Designing a minibinder against bacterial FAD synthase

This site on FAD synthase presents a mixed surface: an exposed strand edge whose backbone needs hydrogen-bond partners, greasy side chains that need covering, and polar, charged helices on either side. A binder has to serve all of them at once. All structures and binding outcomes here come from computation, and none is an experimental measurement.

The target sequence: MPKSIVTIGAFDGVHRGHQALMREIVQRGRLLNIPTVVYTFDPPPRAYFQNAHMLSSIHEKVRRLQALGLDHCIVAKFNEKYLKQTACQFMDELQQLNPVEIVVGKDFRFGKDRSGDVTLLKECFKVRIIEPIICSNGKVISSTRIRELVSRGENRQAFSLLGWPV

The starting 83-residue binder: MDFSPLLNLPKKKRITGVRISPDGKNLIVTLSNENGSVEVYFLRGKDEEFLRALRAKLERQVGNPDAEKMLEVIDEFERRARQ

In silico complex, binder last:
Amino acid sequence: MPKSIVTIGAFDGVHRGHQALMREIVQRGRLLNIPTVVYTFDPPPRAYFQNAHMLSSIHEKVRRLQALGLDHCIVAKFNEKYLKQTACQFMDELQQLNPVEIVVGKDFRFGKDRSGDVTLLKECFKVRIIEPIICSNGKVISSTRIRELVSRGENRQAFSLLGWPV
Amino acid sequence: MDFSPLLNLPKKKRITGVRISPDGKNLIVTLSNENGSVEVYFLRGKDEEFLRALRAKLERQVGNPDAEKMLEVIDEFERRARQ
Repeated sequence: MPKSIVTIGAFDGVHRGHQALMREIVQRGRLLNIPTVVYTFDPPPRAYFQNAHMLSSIHEKVRRLQALGLDHCIVAKFNEKYLKQTACQFMDELQQLNPVEIVVGKDFRFGKDRSGDVTLLKECFKVRIIEPIICSNGKVISSTRIRELVSRGENRQAFSLLGWPV
Repeated sequence: MDFSPLLNLPKKKRITGVRISPDGKNLIVTLSNENGSVEVYFLRGKDEEFLRALRAKLERQVGNPDAEKMLEVIDEFERRARQ
């Protein structure tokens, strides 16, 4: 079975913090001569549950991931059917990718009723926790902060944190 | 042999769609079952081994009413890549 490096997340906007992570994953995949896979969601869970404003369309997100050199992108359709998937079924999907490492945020949850967490993932996989990237002003780069900047009309600062041509 | 792990993800899903991204750069394969669907994007280059495996899997899917149309999309994707 071919091996892989898998990262899982919403990655809304593919901001500079996401980019730093993706570049490191791509470099590692090339060093090990194994494919890199990003597993993401459409819509992002926050947009589905909370109607949060999306920083990028799914097409823009995929193009940004492609520009960073990722090999494959899996987009789970986030809907009522997806919400019925058990944590065990999600883990079985991940096993099909034969990951040498799974990279996720510390608060990642999955499966019906958020029944799966990083502790459960570690039972079957080598898991690495994403370290947040802090910008020069000492604050964490996050999609939530970027959405707040956009809502206040602070577009120059928002675009600086996103790091993509306008 | 189907050595592409992405086409076997998950084992109980069927290929239910093949399309070309709006910018023409990606082939998008939809895998679906009772628990939902995923779309698989191939982001780096043309992978002839993957396209061959994808065609073989479509040809073997019993009860896929749109397999011919999906094969035509793969043909178009390859044609665009030669330009």

The binder lays its third strand along the target's Asp71 to Lys77, while its first helix covers the target's Ile74. Each design is compared with the reference, meaning the best design so far. Mutations are always in the binder.

The first design combines K25Y, Y41V and F42N. The binder's Lys25 sits near the target's like-charged Arg63, while on the third strand Tyr41 packs against the target's Val62 and Val75, and Phe42 against His72. Predicted binding is greatly reduced. The pose shifts, with Val41 now on His72, Asn42 on Asp71 and Tyr25 making no lasting contact. Removing neighbouring aromatic rings probably unseats the strand.

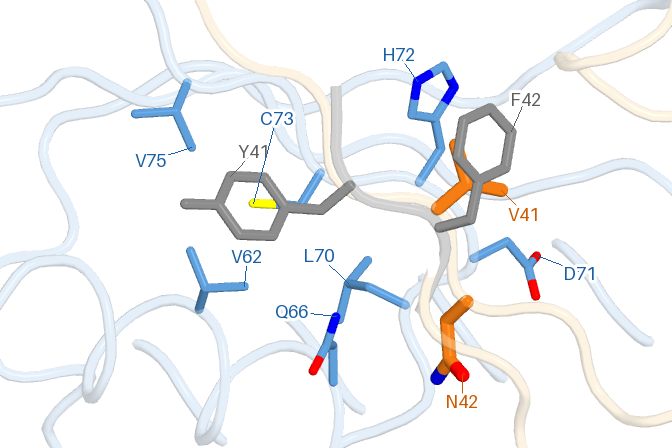
Y41V and F42N near the target's Val62, Asp71, His72 and Val75, with old side chains gray, new ones orange and target residues blue. In every panel, a dashed line is a polar contact in that particular model; the text counts only contacts that most of the models share.

P5H and P22R replace loop prolines that touch the target's Pro2 and His59, respectively. Predicted binding is essentially unchanged. His5 keeps the Pro2 contact and Arg22 only grazes His59, suggesting that neither position needs proline.

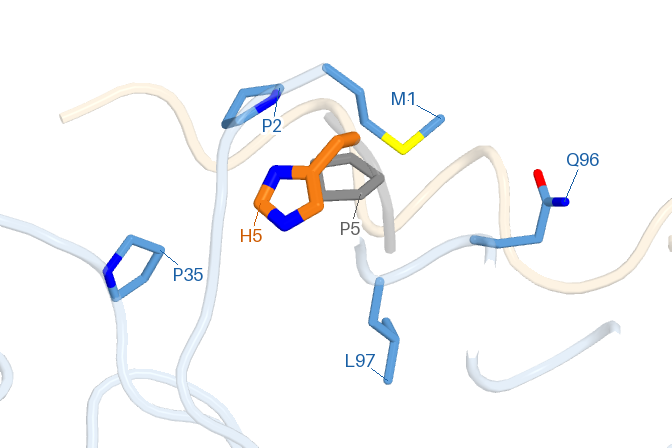
P5H beside the target's Met1, Pro2 and Pro35.

P22D alone changes the proline resting on the target's His59. This leaves predicted binding about where it was. Asp22 finds no stable partner, so that contact seems dispensable.

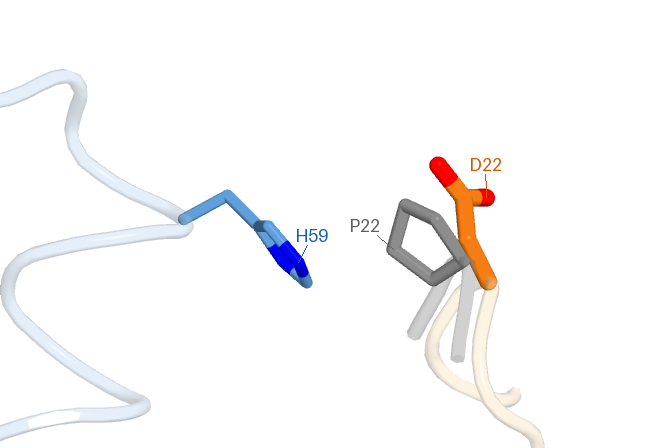
P22D with the target's His59.

Y41H changes the ring covering the target's Val62 and Val75, at a position whose backbone pairs with Cys73. Predicted binding is improved, and this becomes the reference. His41 keeps Val62 and the backbone bond but releases Val75. The binder's Asp23 also loses its salt bridge to the target's Arg63, while Lys25 escapes that residue's repulsion. A compact polar ring may suit this spot, though the contacts give no clear explanation.

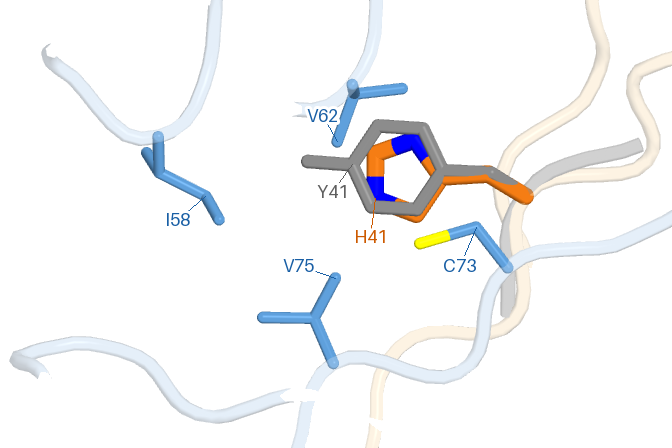
Y41H among the target's Ile58, Val62, Cys73 and Val75.

Next come L9R, L43F and R44H. Leu9, in the first helix, packs on the target's Ile74, Glu93 and Leu97. Leu43 lies against Gln66 and Leu70 to His72, with backbone bonds to Gln66 and Asp71, and Arg44 forms a salt bridge with Asp71. Together they reduce predicted binding. Arg9 reaches only Gln96, Phe43 loses the backbone bonds, and His44 disengages. Either the lost hydrophobic cover or the loosened strand end could be responsible.

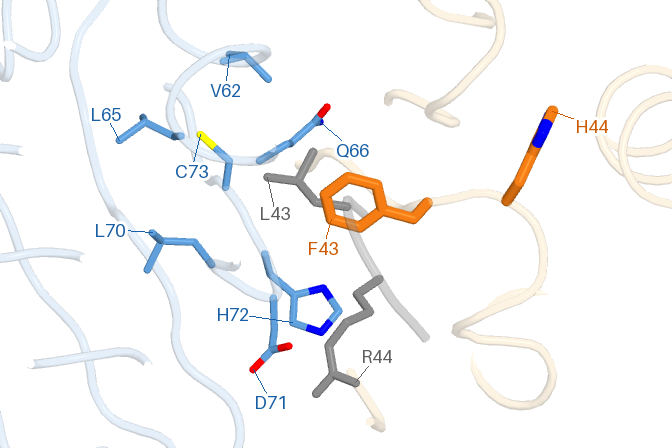
L43F and R44H near the target's Gln66, Leu70, Asp71 and His72.

S37F, V38M and H41V all fall on the pairing strand. Ser37 bonds to the backbone of the target's Lys77, Val38 packs on Ile74 and Ala76, and His41 touches Val62. Here predicted binding is sharply reduced. The backbone bonds at 37 and 41 survive and Phe37 leans on Lys77, but Met38 misses Ala76 and Val41 misses Val62. Strand pairing apparently needs well-fitted side chains to support it.

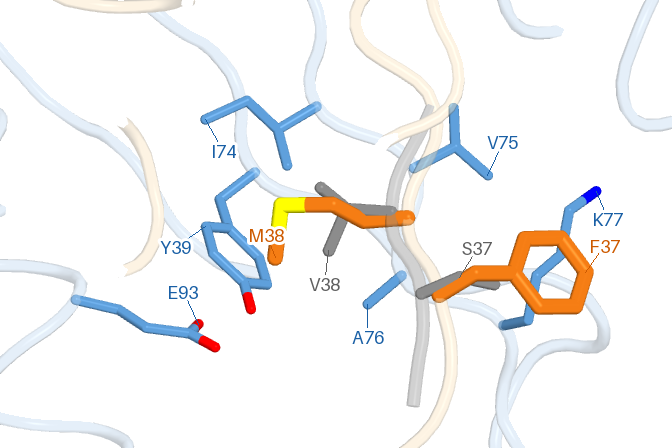
V38M and S37F by the target's Ile74, Ala76 and Lys77.

H41F alone swaps the ring that rests on the target's Val62. Predicted binding is reduced. Phe41 keeps the Cys73 backbone bond and regains Val75, so more hydrophobic contact is not enough. A polar group on the ring may matter here.

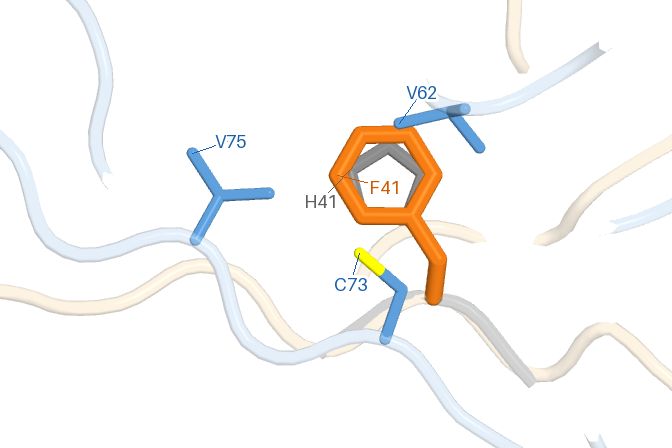
H41F with the target's Val62, Cys73 and Val75.

Another design carries P5A, E34I and L43P. Pro5 touches the target's Met1 and Pro2, Glu34 brushes Lys81 from a loop, and Leu43 bonds to Gln66 and Asp71. The result is reduced predicted binding. Ala5 keeps Met1 and Ile34 stays marginal, while Pro43 hardly reaches Gln66 and the binder's Arg44 lets go of Asp71. Proline has no backbone NH to donate and may distort the strand end.

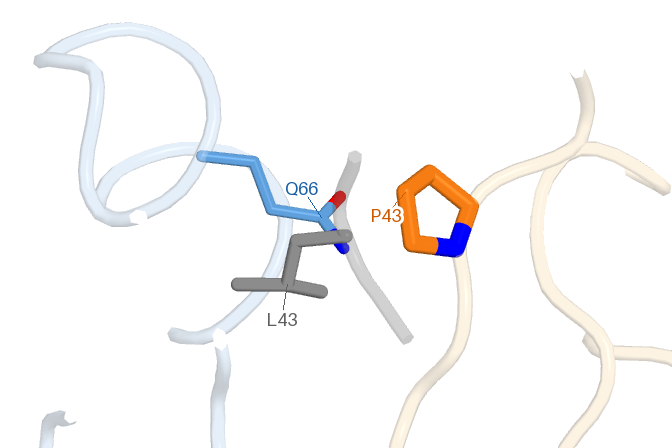
L43P near the target's Gln66, with the old binder overlaid on the new pose.

L6N and H41L alter both the first helix and the strand. Leu6 packs on the target's Val37, His72 and Ile74, and His41 on Val62. With this pair, predicted binding is reduced. The pose moves, Asn6 has no steady partner, and Leu41 touches Cys73 instead of Val62. Asparagine is probably too short and polar for the patch Leu6 covered, though the missing ring may also contribute.

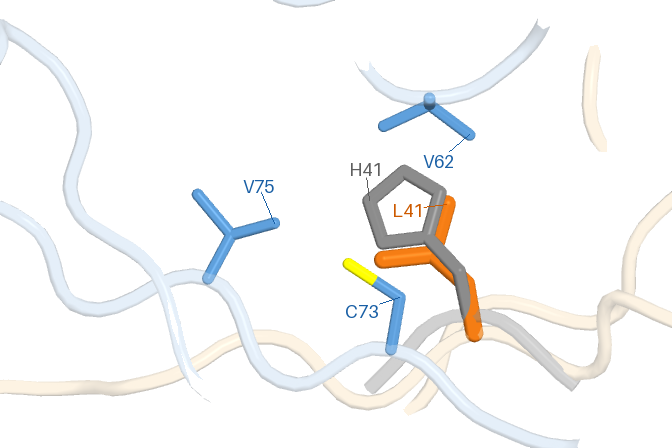
H41L beside the target's Val62, Cys73 and Val75.

Now take N35Y, H41Y and L43R. Asn35, in a loop, skims the target's Lys81, Tyr82, Gln85 and Gln89. His41 sits on Val62, and Leu43 spans Gln66 and Leu70 to His72. Predicted binding is improved, and all three carry into the new reference. Tyr35 packs against Lys84, Gln85 and Gln89, and Tyr41 recovers Val75. Arg43 keeps only Gln66, and the binder's Arg44 leaves Asp71. Since histidine earlier outdid tyrosine at 41, the gain likely comes from 35 or 43, perhaps from the broad ring lying on long polar side chains.

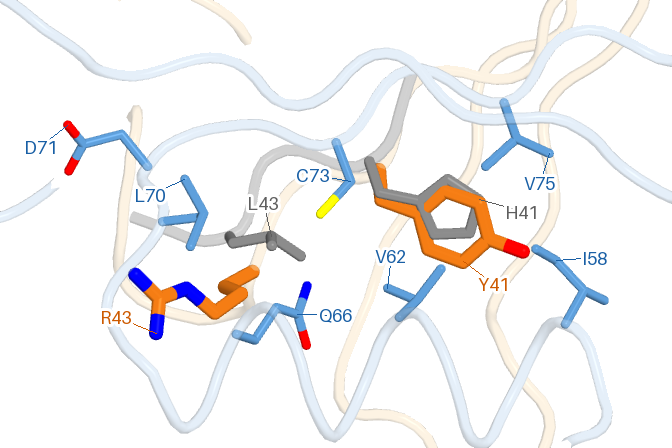
L43R and H41Y near the target's Val62, Gln66, Asp71 and Val75.

S32T and V38I each add a methyl group. Ser32, on the second strand, has no regular target partner, while Val38 packs on the target's Ile74 and Ala76. Predicted binding is little changed. Thr32 remains unengaged and Ile38 keeps valine's partners, so a slightly larger beta-branched residue seems to fit.

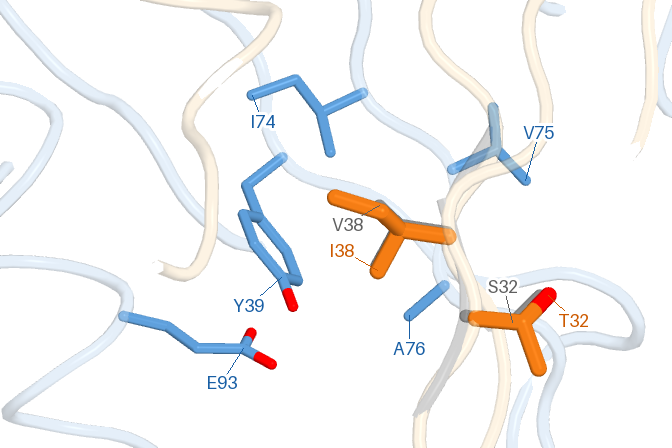
V38I and S32T with the target's Tyr39, Ile74 and Ala76.

E39D comes paired with E78L. Glu39 bonds to the backbone of the target's Val75 and packs on Lys77, whereas Glu78, in the third helix, has no steady target contact. The pair gives improved predicted binding and becomes the reference. Asp39 keeps the backbone bond but drops Lys77, and Leu78 stays off the interface. These contacts do not account for the gain, and neither mutation can be credited alone.

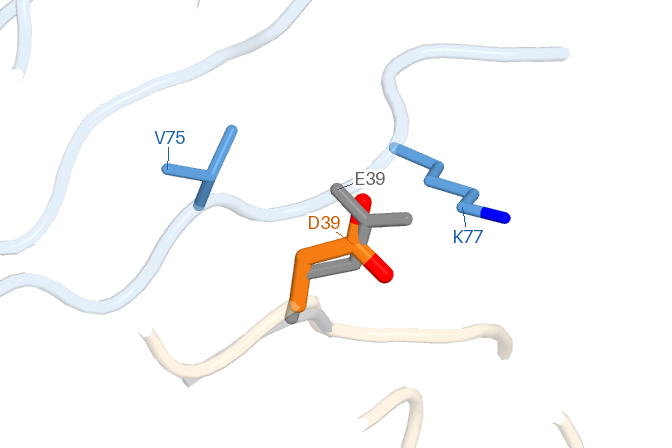
E39D alongside the target's Val75 and Lys77.

N26D, Y35N and D39E follow. Asn26, on the second strand, hydrogen-bonds to the target's Gln66, Tyr35 packs on Gln85 and Gln89 and bonds to the latter, and Asp39 pairs with Val75. Predicted binding ends up reduced. Asp26 adds a salt bridge to Arg63, but Asn35 loses Gln89 and Glu39 comes close to the target's Asp42. The missing ring and the repulsion between acids plausibly outweigh the new bridge.

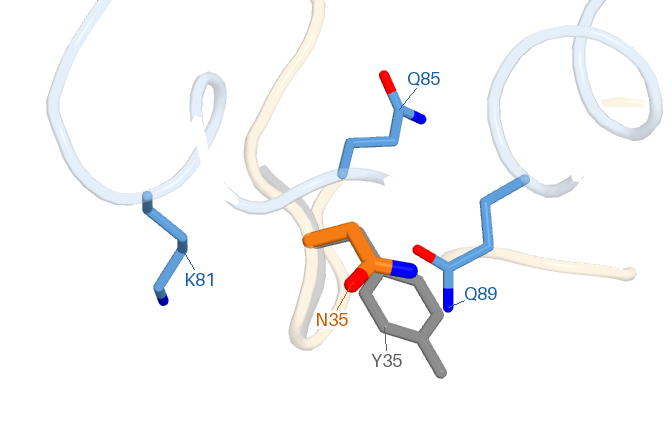
Y35N near the target's Lys81, Gln85 and Gln89.

S37W replaces a serine that packs on the target's Lys77 and pairs with its backbone. On its own, it reduces predicted binding. Trp37 keeps the bond and reaches Asn79 and Lys81, while the binder's Leu9 loses the target's Glu93. The bulky ring may nudge the binder out of its fit.

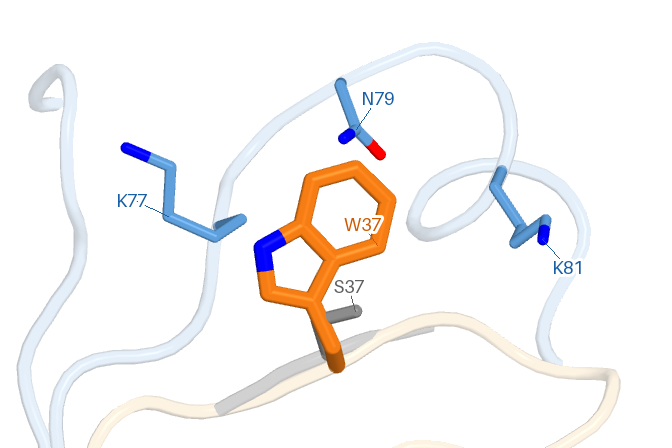
S37W with the target's Lys77, Asn79 and Lys81.

L9F and Y35D change the leucine on the target's Ile74 and Glu93 and the tyrosine on Gln85 and Gln89. Relative to the reference, predicted binding is reduced. Phe9 only brushes Gln96, and Asp35 only brushes Lys81. Phenylalanine seems not to fit where leucine did, and aspartate offers no comparable surface to the glutamines.

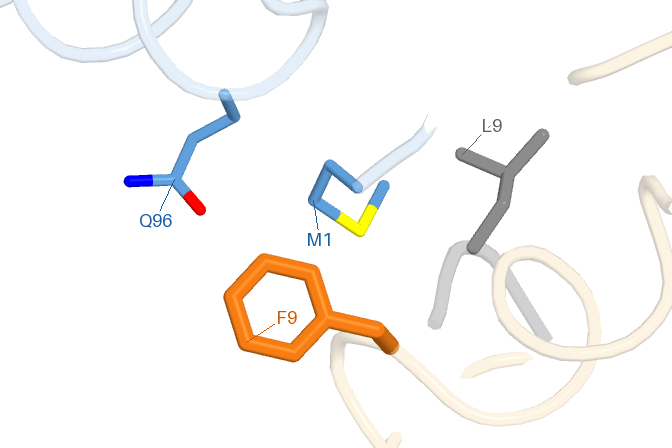
L9F near the target's Met1 and Gln96, with the old binder overlaid on the new pose.

V40L and R43L act on the pairing strand, where Val40 grazes the target's Cys73 and Arg43 packs on Gln66. Predicted binding is reduced by the combination. Leu40 reaches Ile74 and Leu43 restores its backbone bonds to Gln66 and Asp71. However, the binder's Tyr41 loses its packing and hydrogen bond with the target's His59, and Leu9 loses Glu93. Tightening this end of the strand may cost better contacts elsewhere.

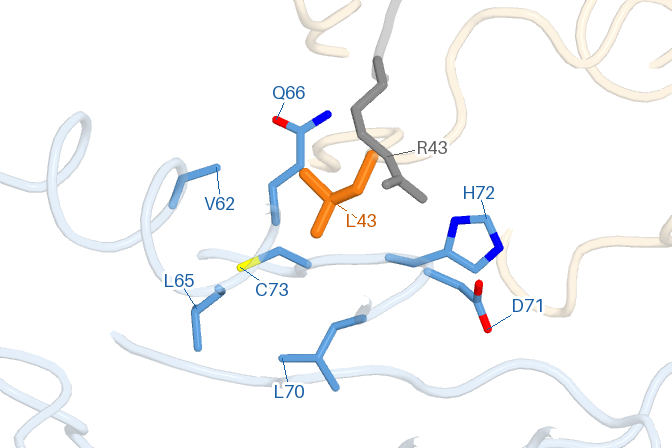
R43L among the target's Gln66, Leu70, Asp71 and His72.

L6F and R43N replace the leucine on the target's His72 and Ile74 and the arginine on Gln66. This design shows reduced predicted binding. Phe6 trades His72 for Leu97, Asn43 hydrogen-bonds to Gln66, and the binder's Leu9 comes off Glu93. The larger ring may displace the first helix, although its effect cannot be separated from that of Asn43.

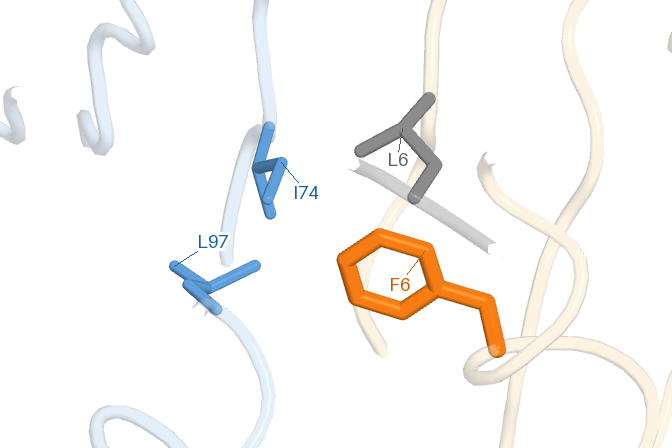
L6F with the target's Ile74 and Leu97, the old binder overlaid on the new pose.

The best design overall is the reference that gained E39D and E78L. It differs from the start by N35Y, E39D, L43R and E78L, its modelled interface is confident, and its predicted binding is greatly improved.

Its sequence: MDFSPLLNLPKKKRITGVRISPDGKNLIVTLSNEYGSVDVYFRRGKDEEFLRALRAKLERQVGNPDAEKMLEVIDEFLRRARQ

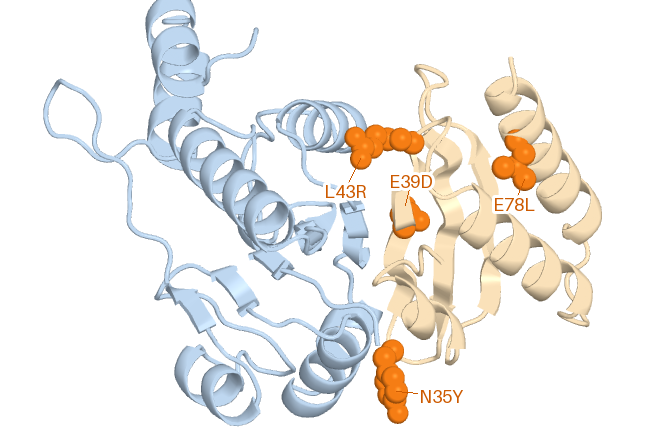
The final complex, with the target pale blue, the binder pale orange and side chains that differ from the start as orange spheres.

For this target, the predictions favor a strand whose backbone at binder positions 37, 39 and 41 pairs with the target's Lys77, Val75 and Cys73. They favor a small residue at 37, valine or isoleucine at 38 over Ile74 and Ala76, and a ring with a polar group at 41 against Val62. Histidine did better there in isolation, while tyrosine in the best design also bonds to His59. Leucines at 6 and 9 cover Ile74 from the helix. Tyr35 against Gln85 and Gln89, Asp39, Arg43 on Gln66 and the off-interface Leu78 belong to the favored combination, though none was tested alone. Positions 5, 22 and 32 look tolerant.

The predictions argue against tryptophan at 37 and phenylalanine at 41. Less directly, they disfavor aliphatic residues at 41, proline at 43, short polar residues at 35, and bulkier or polar replacements for the helix leucines. Extra contacts alone are a poor guide, since several designs add packing or a salt bridge and still have reduced predicted binding.